The target is a DUF3224 domain-containing protein. Its binding site lies mostly on beta strands, where arginines and acidic side chains sit among small hydrophobic patches.

Target sequence: MVEIGELLTEERGRTVGRRVVAIEGGAVKVEVTFHARGVHKGAAYENIGTYWSVAHPGGALYSEWMGGMKTDHGAGLATWRGFGAGRLGEGDVRTYRGSIITENATGELASLTGVLAIFEFSIDDNGDMLRRTWELS

Starting antibody Fv: VH: QITLKESGPTLVKPTQTLTLTCTVSGFSLTRFGVHWIRQPPGKALEWLGVINSYDGKSYNAAFMSRLTITKDNSKNQVVLTMNNMDPVDTATYYCAREHLFSFFPAYWGQGTLVTVSS VL: DIQMTQSPSSLSASVGDRVTITCKASQDISYWLAWYQQKPGKAPKLLIYDADNRATGVPDRFSGSGYGTDFTFTISSLQPEDIATYFCQQNDYSLGTFGQGTKLEIK

This is the structural model for those sequences.
Amino acid sequence: MVEIGELLTEERGRTVGRRVVAIEGGAVKVEVTFHARGVHKGAAYENIGTYWSVAHPGGALYSEWMGGMKTDHGAGLATWRGFGAGRLGEGDVRTYRGSIITENATGELASLTGVLAIFEFSIDDNGDMLRRTWELS
Amino acid sequence: QITLKESGPTLVKPTQTLTLTCTVSGFSLTRFGVHWIRQPPGKALEWLGVINSYDGKSYNAAFMSRLTITKDNSKNQVVLTMNNMDPVDTATYYCAREHLFSFFPAYWGQGTLVTVSS
Amino acid sequence: DIQMTQSPSSLSASVGDRVTITCKASQDISYWLAWYQQKPGKAPKLLIYDADNRATGVPDRFSGSGYGTDFTFTISSLQPEDIATYFCQQNDYSLGTFGQGTKLEIK
């Protein structure tokens, strides 16, 4: 049985860049880069992530994600990638949900390697964001 | 409505252990960290530590040898324990929840003055 | 450890004046800095987070700027109710260090 397990990371930050990168099926494809700080098992880290999204008919958003993490203290490094979905036009906060795989994690982040995680990413109109990830087991 | 309230003794003797309880409502301790900050009378704010949403803890190095922060998610309580109190530890003690989109304390309790005196 | 140095330690200004307070970090903290207002006998109030974002309900006369090590807090037109002590705080997640504070008085 697939279960949502323990919280793996929690991070907060802001958008540092946004641009249109393509038009697909009459919809703009927007790339967003964010810079966040978070924690994993007591270790503080910074994360730079980029995602792009495209709207589909009916307001669904398809998105792909990538980024890198570095612990504030110590030797933790990681890269990650993911896929997610969201919806247009619902209130002040837009939420994406999906999956993340962390690659080549070292040091304080090493326990993230090989773990399939689910994420929830919330972003407001000002570009402020919150992301949480949980282990999927 | 987000609220935090500090409770515990207002007077302790030197060398005793202080235990303060922060009771929270309007949010879950599984989703937000809670900080402890103190302020000696007429002086600057001093950050003591934080317990985050999944029980990770960080302490100010100046206090970490005698400071413990714990929580009980089901009781909505965060507990500060500080050993070997000294008159210089007389201060108003605050607990505070982080902002929605940052790790900065945004929602503060009213504070409780703790006096350390014979 | 990151040290936060606030300047000035106190200042006195007239209603309507532009007031500027600075914080300097001992190392690069990007934009992870907040500003608080504390009135006598009250808990601190978060005014600015992440260097330049006003918290909900904070008047637009309060602003912040900066990146890296040098940060500025500004009151564009001082009001009588702005008498308070102002603090900065950095967010190195493992060490949430406050500045020493700036006491603001009105002539």
């Amino acid at each position: 049985m697939v279960e949502i397990g323990e919280l793996l990371t929690e991070e907060r930050g802001r958008t540092v860049g946004r641009r249109v990168v393509a038009i697909e099926g009459g919809a703009v494809k927007v790339e967003v880069t964010f810079h966040a700080r978070g924690v994993h098992k007591g270790a503080a880290y910074e994360n730079i992530g980029t995602y792009w999204s495209v709207a589909h008919p009916g307001g669904a958003l398809y998105s792909e994600w990538m980024g890198g993490m570095k612990t504030d203290h110590g030797a933790g490094l990681a890269t990650w990638r993911g896929f997610g979905a969201g919806r247009l036009g619902e209130g002040d906060v837009r939420t994406y949900r999906g999956s993340i795989i962390t690659e080549n994690a070292t040091g304080e982040l090493a326990s993230l390697t090989g773990v399939l995680a689910i994420f929830e990413f919330s972003i407001d109109d000002n570009g402020d964001m919150l992301r949480r990830t949980w282990e999927l087991s | 409505q987000i609220t935090l309230k500090e409770s515990g003794p207002t007077l302790v003797k030197p060398t005793q252990t202080l235990t303060l309880t922060c009771t929270v409502s309007g949010f879950s301790l599984t989703r937000f960290g809670v900080h402890w900050i103190r302020q000696p009378p007429g002086k600057a704010l001093e950050w003591l530590g934080v317990i985050n949403s999944y029980d990770g803890k960080s302490y100010n190095a100046a206090f970490m040898s005698r400071l413990t922060i714990t929580k009980d998610n089901s009781k909505n309580q965060v507990v500060l324990t500080m050993n070997n109190m000294d008159p210089v530890d007389t201060a108003t003690y605050y607990c505070a929840r982080e902002h929605l989109f940052s790790f900065f304390p945004a929602y503060w309790g009213q504070g409780t003055l703790v006096t350390v005196s014979s | 450890d990151i040290q936060m140095t606030q300047s000035p330690s106190s200042l006195s200004a007239s209603v309507g004046d532009r007031v500027t307070i600075t914080c300097k970090a001992s190392q690069d903290i990007s934009y992870w800095l907040a500003w608080y207002q504390q009135k006598p006998g009250k808990a601190p109030k978060l005014l600015i987070y992440d260097a330049d974002n006003r918290a909900t309900g904070v008047p637009d006369r309060f602003s912040g700027s900066g990146y890296g090590t040098d940060f500025t807090f500004t009151i564009s037109s001082l009001q009588p109710e702005d008498i308070a002590t102002y603090f900065c705080q950095q967010n190195d997640y493992s060490l949430g260090t406050f500045g020493q504070g700036t006491k603001l008085e009105i002539k």

The prefixes H: and L: mark the antibody's heavy and light chains, each numbered sequentially; unprefixed residues belong to the target. All structures and outcomes here are predictions, with no binding measurements behind them. Each candidate is made from and compared with the incumbent, the best design so far.

## Candidate 1: H:His99 and L:Tyr31

The edits are H:His99 to Gln in CDR-H3 and L:Tyr31 to Gln in CDR-L1. The histidine grazes Arg12, while the tyrosine rests against Arg14 and hydrogen-bonds to the His35 backbone. Predicted binding is reduced, and no reliable pose emerges. Losing the tyrosine ring is a plausible cause, though the edits are not separated.

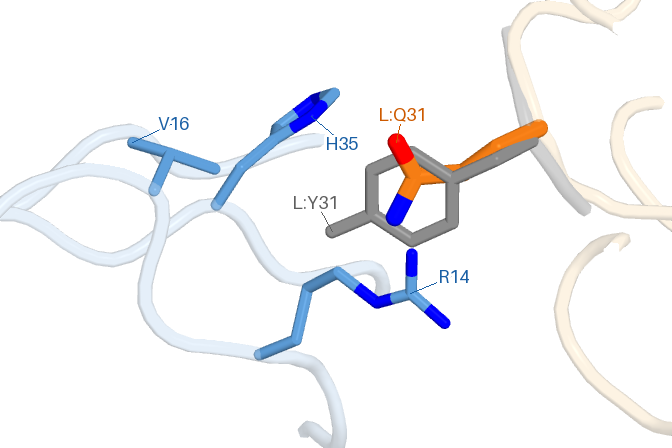
L:Tyr31 (gray) to Gln (orange), overlaid on the incumbent's pose, with target Arg14, Val16 and His35 in blue. Each close-up shows one of several predicted models, with close polar atoms joined by dashes; the description keeps to bonds found in a majority of the models.

## Candidate 2: L:Asn91

L:Asn91 to Pro alters a CDR-L3 residue that makes a backbone hydrogen bond to Arg37. The edit is predicted to be deleterious, leaving the binding geometry uncertain. Proline lacks an amide hydrogen and restricts the backbone, so it may distort this loop.

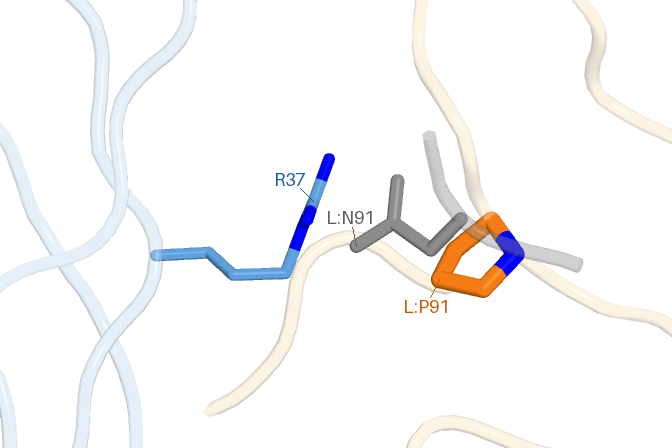
L:Asn91 to Pro beside target Arg37.

## Candidate 3: L:Tyr93

L:Tyr93 to Asn replaces a CDR-L3 ring lying against Val39 and Ala44. Predicted binding is essentially unchanged, and the incumbent stays. Asparagine instead contacts Asp72 and hydrogen-bonds to His73, which may offset the lost packing.

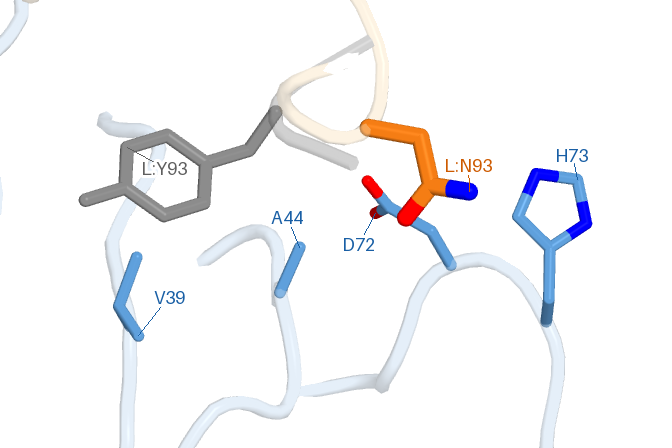
L:Tyr93 to Asn with target Val39, Ala44, Asp72 and His73.

## Candidate 4: H:Phe101

H:Phe101 to Gln changes the CDR-H3 residue covering Asp124, Asp128, Met129 and Leu130. This is predicted to destabilize the complex greatly, and the antibody cannot be placed with confidence. A flexible polar chain probably cannot replace the ring's broad packing surface.

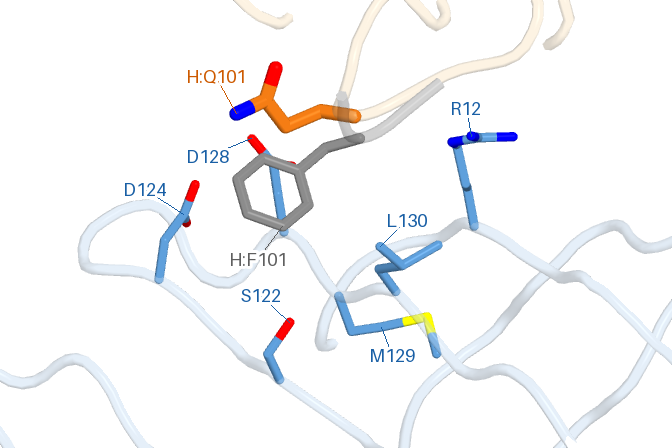
H:Phe101 to Gln near target Asp124, Asp128, Met129 and Leu130.

## Candidate 5: H:Phe101 and L:Asn91

H:Phe101 to Asn replaces the same ring, while L:Asn91 to Asp alters the residue whose backbone bonds to Arg37. The pair comes out far behind in the prediction, without a dependable pose. Given candidate 4, ring loss could suffice; the aspartate's effect is unknown.

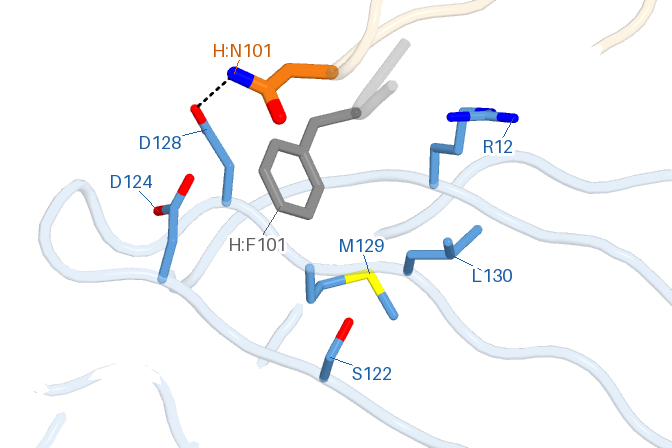
H:Phe101 to Asn near target Asp124, Asp128, Met129 and Leu130.

## Candidate 6: H:Leu100 and H:Ser102

H:Leu100 to Asp and H:Ser102 to Gly flank that ring. The leucine's backbone hydrogen-bonds to Arg12, which the serine only brushes. By the model, this candidate is less likely to bind, and its pose is unresolved. Glycine may loosen the loop, and aspartate may be poorly suited near the target's acidic residues.

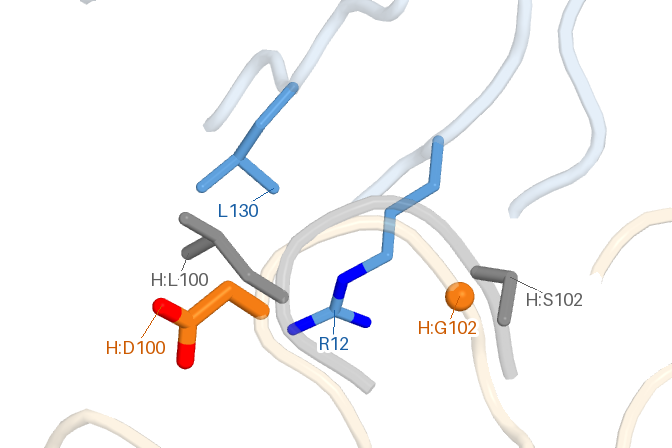
H:Leu100 to Asp and H:Ser102 to Gly with target Arg12 and Leu130.

## Candidate 7: L:Tyr49 and L:Asn53

L:Tyr49 to His in the framework accompanies L:Asn53 to His in CDR-L2. Both original residues hydrogen-bond to Asp128, and the tyrosine also packs against it. Predicted binding is greatly improved, making this the incumbent.

L:His53 packs against and hydrogen-bonds to both Arg14 and Asp128. L:His49 hardly reaches either, and L:Trp32 loses contact with Ala36. Bridging two strands with one imidazole may explain the gain, but neither edit is tested alone.

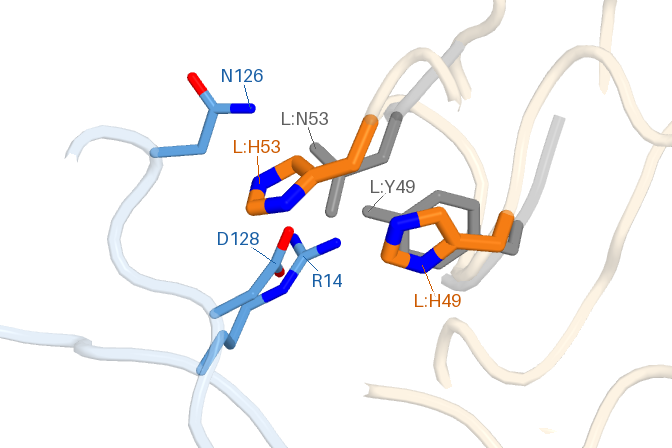
L:Tyr49 to His and L:Asn53 to His with target Arg14, Asn126 and Asp128.

## Candidate 8: H:Phe101 and L:Trp32

The edits are H:Phe101 to Ala and L:Trp32 to Asp. The phenylalanine's patch now includes Ser122, and the CDR-L1 tryptophan lies against Arg37. The combination is predicted to be strongly deleterious and yields no trustworthy pose. Removing two rings probably costs more than any attraction between aspartate and Arg37 could repay.

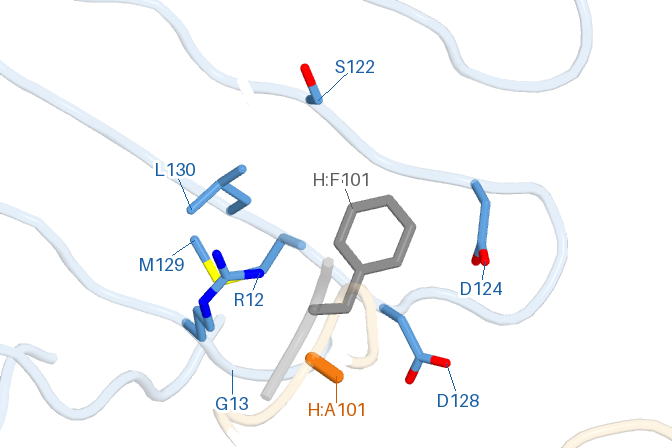
H:Phe101 to Ala near target Ser122, Asp124, Asp128, Met129 and Leu130.

## Candidate 9: H:Phe101 and L:Tyr93

H:Phe101 to Tyr adds a hydroxyl to the ring on the Leu130 patch, and L:Tyr93 to Arg replaces a residue touching Val39. Together they are predicted to be neutral, so neither is kept.

H:Tyr101 retains the patch apart from Ser122, L:Arg93 turns to Asp72 and His73, and L:Asn91 gains a hydrogen bond to Arg37. Keeping an aromatic ring appears to preserve the CDR-H3 packing.

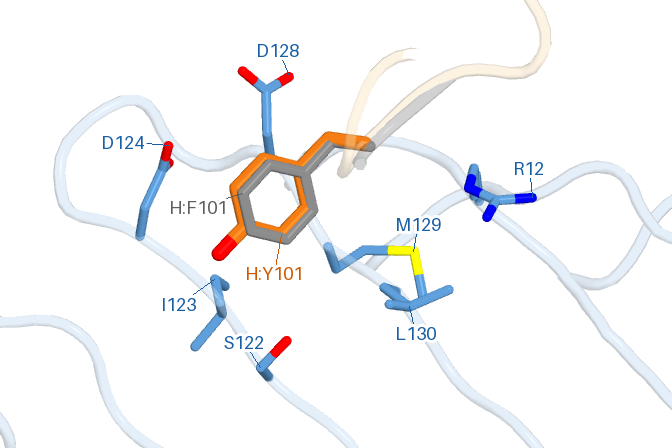
H:Phe101 to Tyr near target Asp124, Asp128, Met129 and Leu130.

## Candidate 10: L:Tyr31 and L:Trp32

L:Tyr31 to Ala is paired with L:Trp32 to Met. The tyrosine contacts Arg14 and hydrogen-bonds to His35; the tryptophan rests on Arg37. Predicted binding is sharply reduced.

Alanine makes no lasting contact and methionine only skims Arg37, although H:Phe101 picks up Ile123. Aromatic faces pair well with arginine's flat, charged group, so their loss probably accounts for the decline.

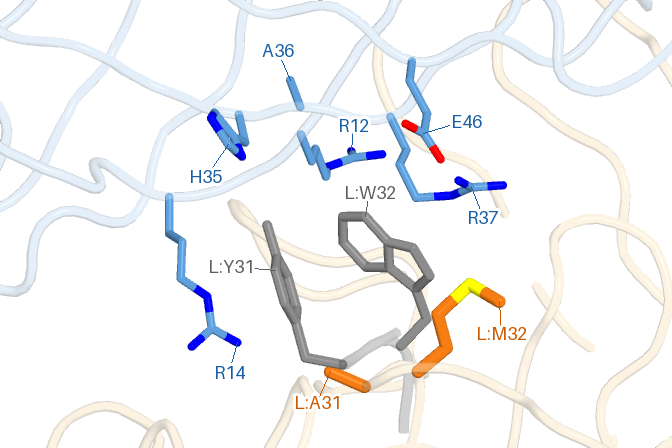
L:Tyr31 to Ala and L:Trp32 to Met with target Arg14, His35 and Arg37.

## Candidate 11: H:Phe101

H:Phe101 to Asp substitutes a carboxylate for the ring on Ser122, Asp124, Asp128, Met129 and Leu130. The model rates this candidate much less likely to bind and finds no convincing pose. Repulsion from the two target aspartates probably compounds the lost packing.

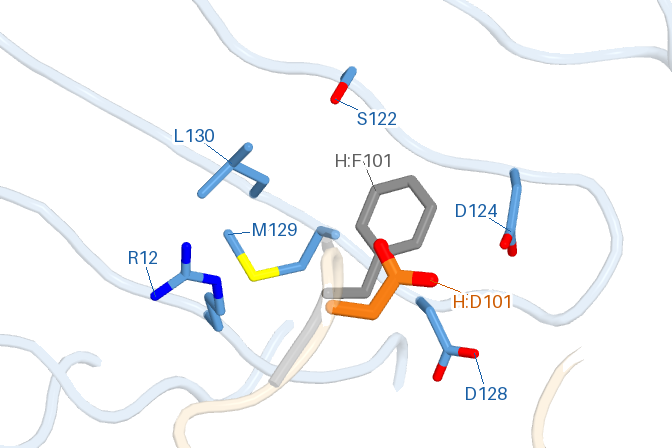
H:Phe101 to Asp near target Asp124, Asp128, Met129 and Leu130.

## Candidate 12: H:Ser102

H:Ser102 to Asp changes a residue whose backbone hydrogen-bonds to Arg12 in the incumbent. The edit is predicted to destabilize the complex severely. Aspartate forms a salt bridge with Arg37, but H:Phe101 loses its packing on Ser122, as does L:His53 on Asp128. The new ion pair may pull the interface out of register.

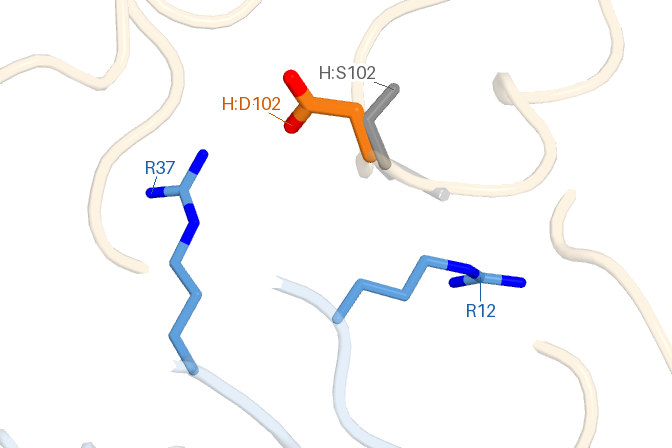
H:Ser102 to Asp with target Arg12 and Arg37.

## Candidate 13: H:Leu100 and H:Phe101

H:Leu100 to His and H:Phe101 to Tyr alter the residue whose backbone bonds to Arg12 and the ring on the Leu130 patch. The pair comes out ahead in the prediction and becomes the incumbent.

H:His100 keeps the backbone bond and adds packing against Leu130, while H:Tyr101 holds the patch except Ser122. L:His49 gains a hydrogen bond to Asp128, and H:Ser102 loses its bond to Arg12. Fuller coverage of Leu130 may be responsible, although no candidate isolates the histidine.

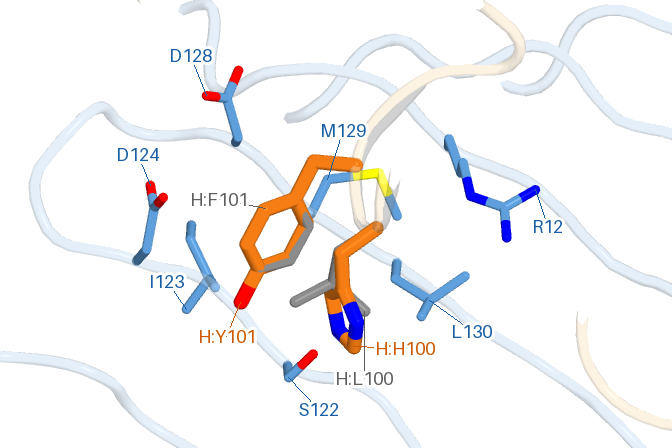
H:Leu100 to His and H:Phe101 to Tyr with target Arg12, Asp124, Asp128 and Leu130.

## Candidate 14: L:Tyr93

L:Tyr93 to Phe removes the hydroxyl from the ring touching Val39. This is predicted to be beneficial and is carried forward.

Phenylalanine lies across Arg37, Gly38, Val39 and Ala44. L:Trp32 also gains contact with His35, and L:Asp50 no longer sits close to the like charge of Asp128. The less polar ring probably settles more fully onto this patch, whereas asparagine and arginine merely exchange it for another surface.

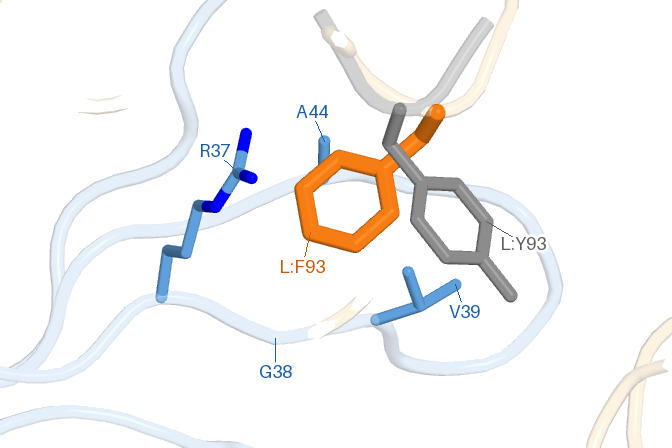
L:Tyr93 to Phe with target Arg37, Gly38, Val39 and Ala44.

## Candidate 15: H:Glu98 and H:His99

H:Glu98 to Arg and H:His99 to Gly both lie in CDR-H3. The glutamate forms a salt bridge with Arg12, which the histidine scarcely contacts. Predicted binding is greatly reduced, with no well-defined pose. Charge reversal probably turns attraction into repulsion, and glycine may add unwanted flexibility.

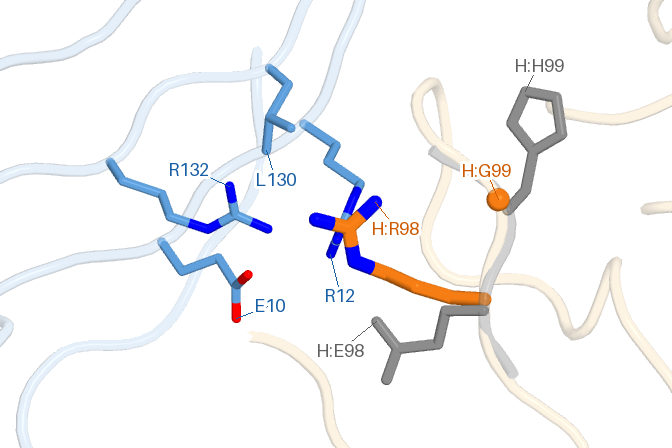
H:Glu98 to Arg and H:His99 to Gly, overlaid on the incumbent's pose, with target Glu10, Arg12, Leu130 and Arg132.

## Candidate 16: H:His100 and H:Phe103

H:His100 to Met accompanies H:Phe103 to Arg. The histidine contacts Arg12 and Leu130, and the phenylalanine packs against Glu11, Arg12 and Arg37. This candidate falls far behind in the prediction.

Methionine preserves the histidine's contacts. Arginine gains a salt bridge to Glu10 and a hydrogen bond to its backbone, but sits near positively charged Arg12. L:Trp32 loses His35, and L:Asp50 again approaches Asp128. Replacing a ring with a like charge beside Arg12 is the likelier cause, though the edits are not separated.

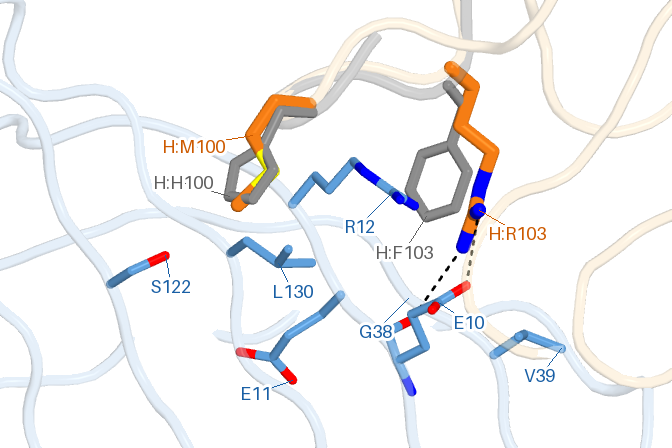
H:His100 to Met and H:Phe103 to Arg with target Glu10, Glu11, Arg12 and Leu130.

## The resulting design

Candidate 14 is the best overall, with predicted binding greatly improved over the start and a confidently modelled interface. It carries H:Leu100 to His, H:Phe101 to Tyr, L:Tyr49 to His, L:Asn53 to His and L:Tyr93 to Phe.

Final sequence: VH: QITLKESGPTLVKPTQTLTLTCTVSGFSLTRFGVHWIRQPPGKALEWLGVINSYDGKSYNAAFMSRLTITKDNSKNQVVLTMNNMDPVDTATYYCAREHHYSFFPAYWGQGTLVTVSS VL: DIQMTQSPSSLSASVGDRVTITCKASQDISYWLAWYQQKPGKAPKLLIHDADHRATGVPDRFSGSGYGTDFTFTISSLQPEDIATYFCQQNDFSLGTFGQGTKLEIK

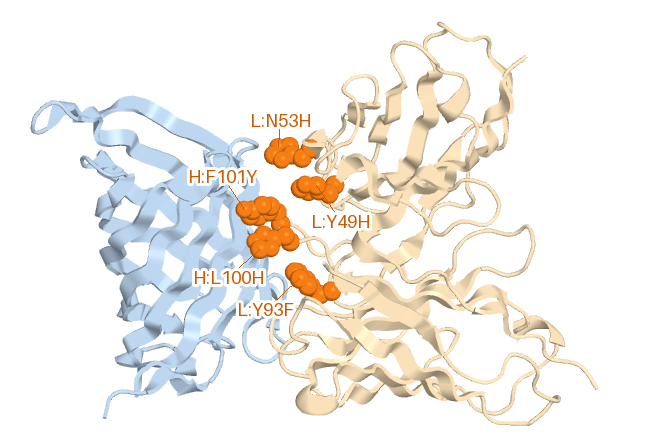
The final complex, with the target pale blue, the antibody pale orange and side chains changed from the start as orange spheres.

The predictions favor aromatic packing supported by well-placed polar contacts. The clearest preference is for phenylalanine or tyrosine at H:101, over Asp124, Asp128, Met129 and Leu130. Position L:93 tolerates polar residues but does best with phenylalanine against Val39 and Ala44.

Evidence from paired edits supports keeping rings at L:31, L:32 and H:103 against the target's arginines, and an acid at H:98 opposite Arg12. It also favors histidines at L:49 and L:53 near Asp128, and at H:100 beside Leu130.

The predictions disfavor small or nonaromatic polar residues at H:101, proline at L:91 and aspartate at H:102, and probably positive charge beside Arg12. In these models, a new salt bridge does not make up for disrupted packing.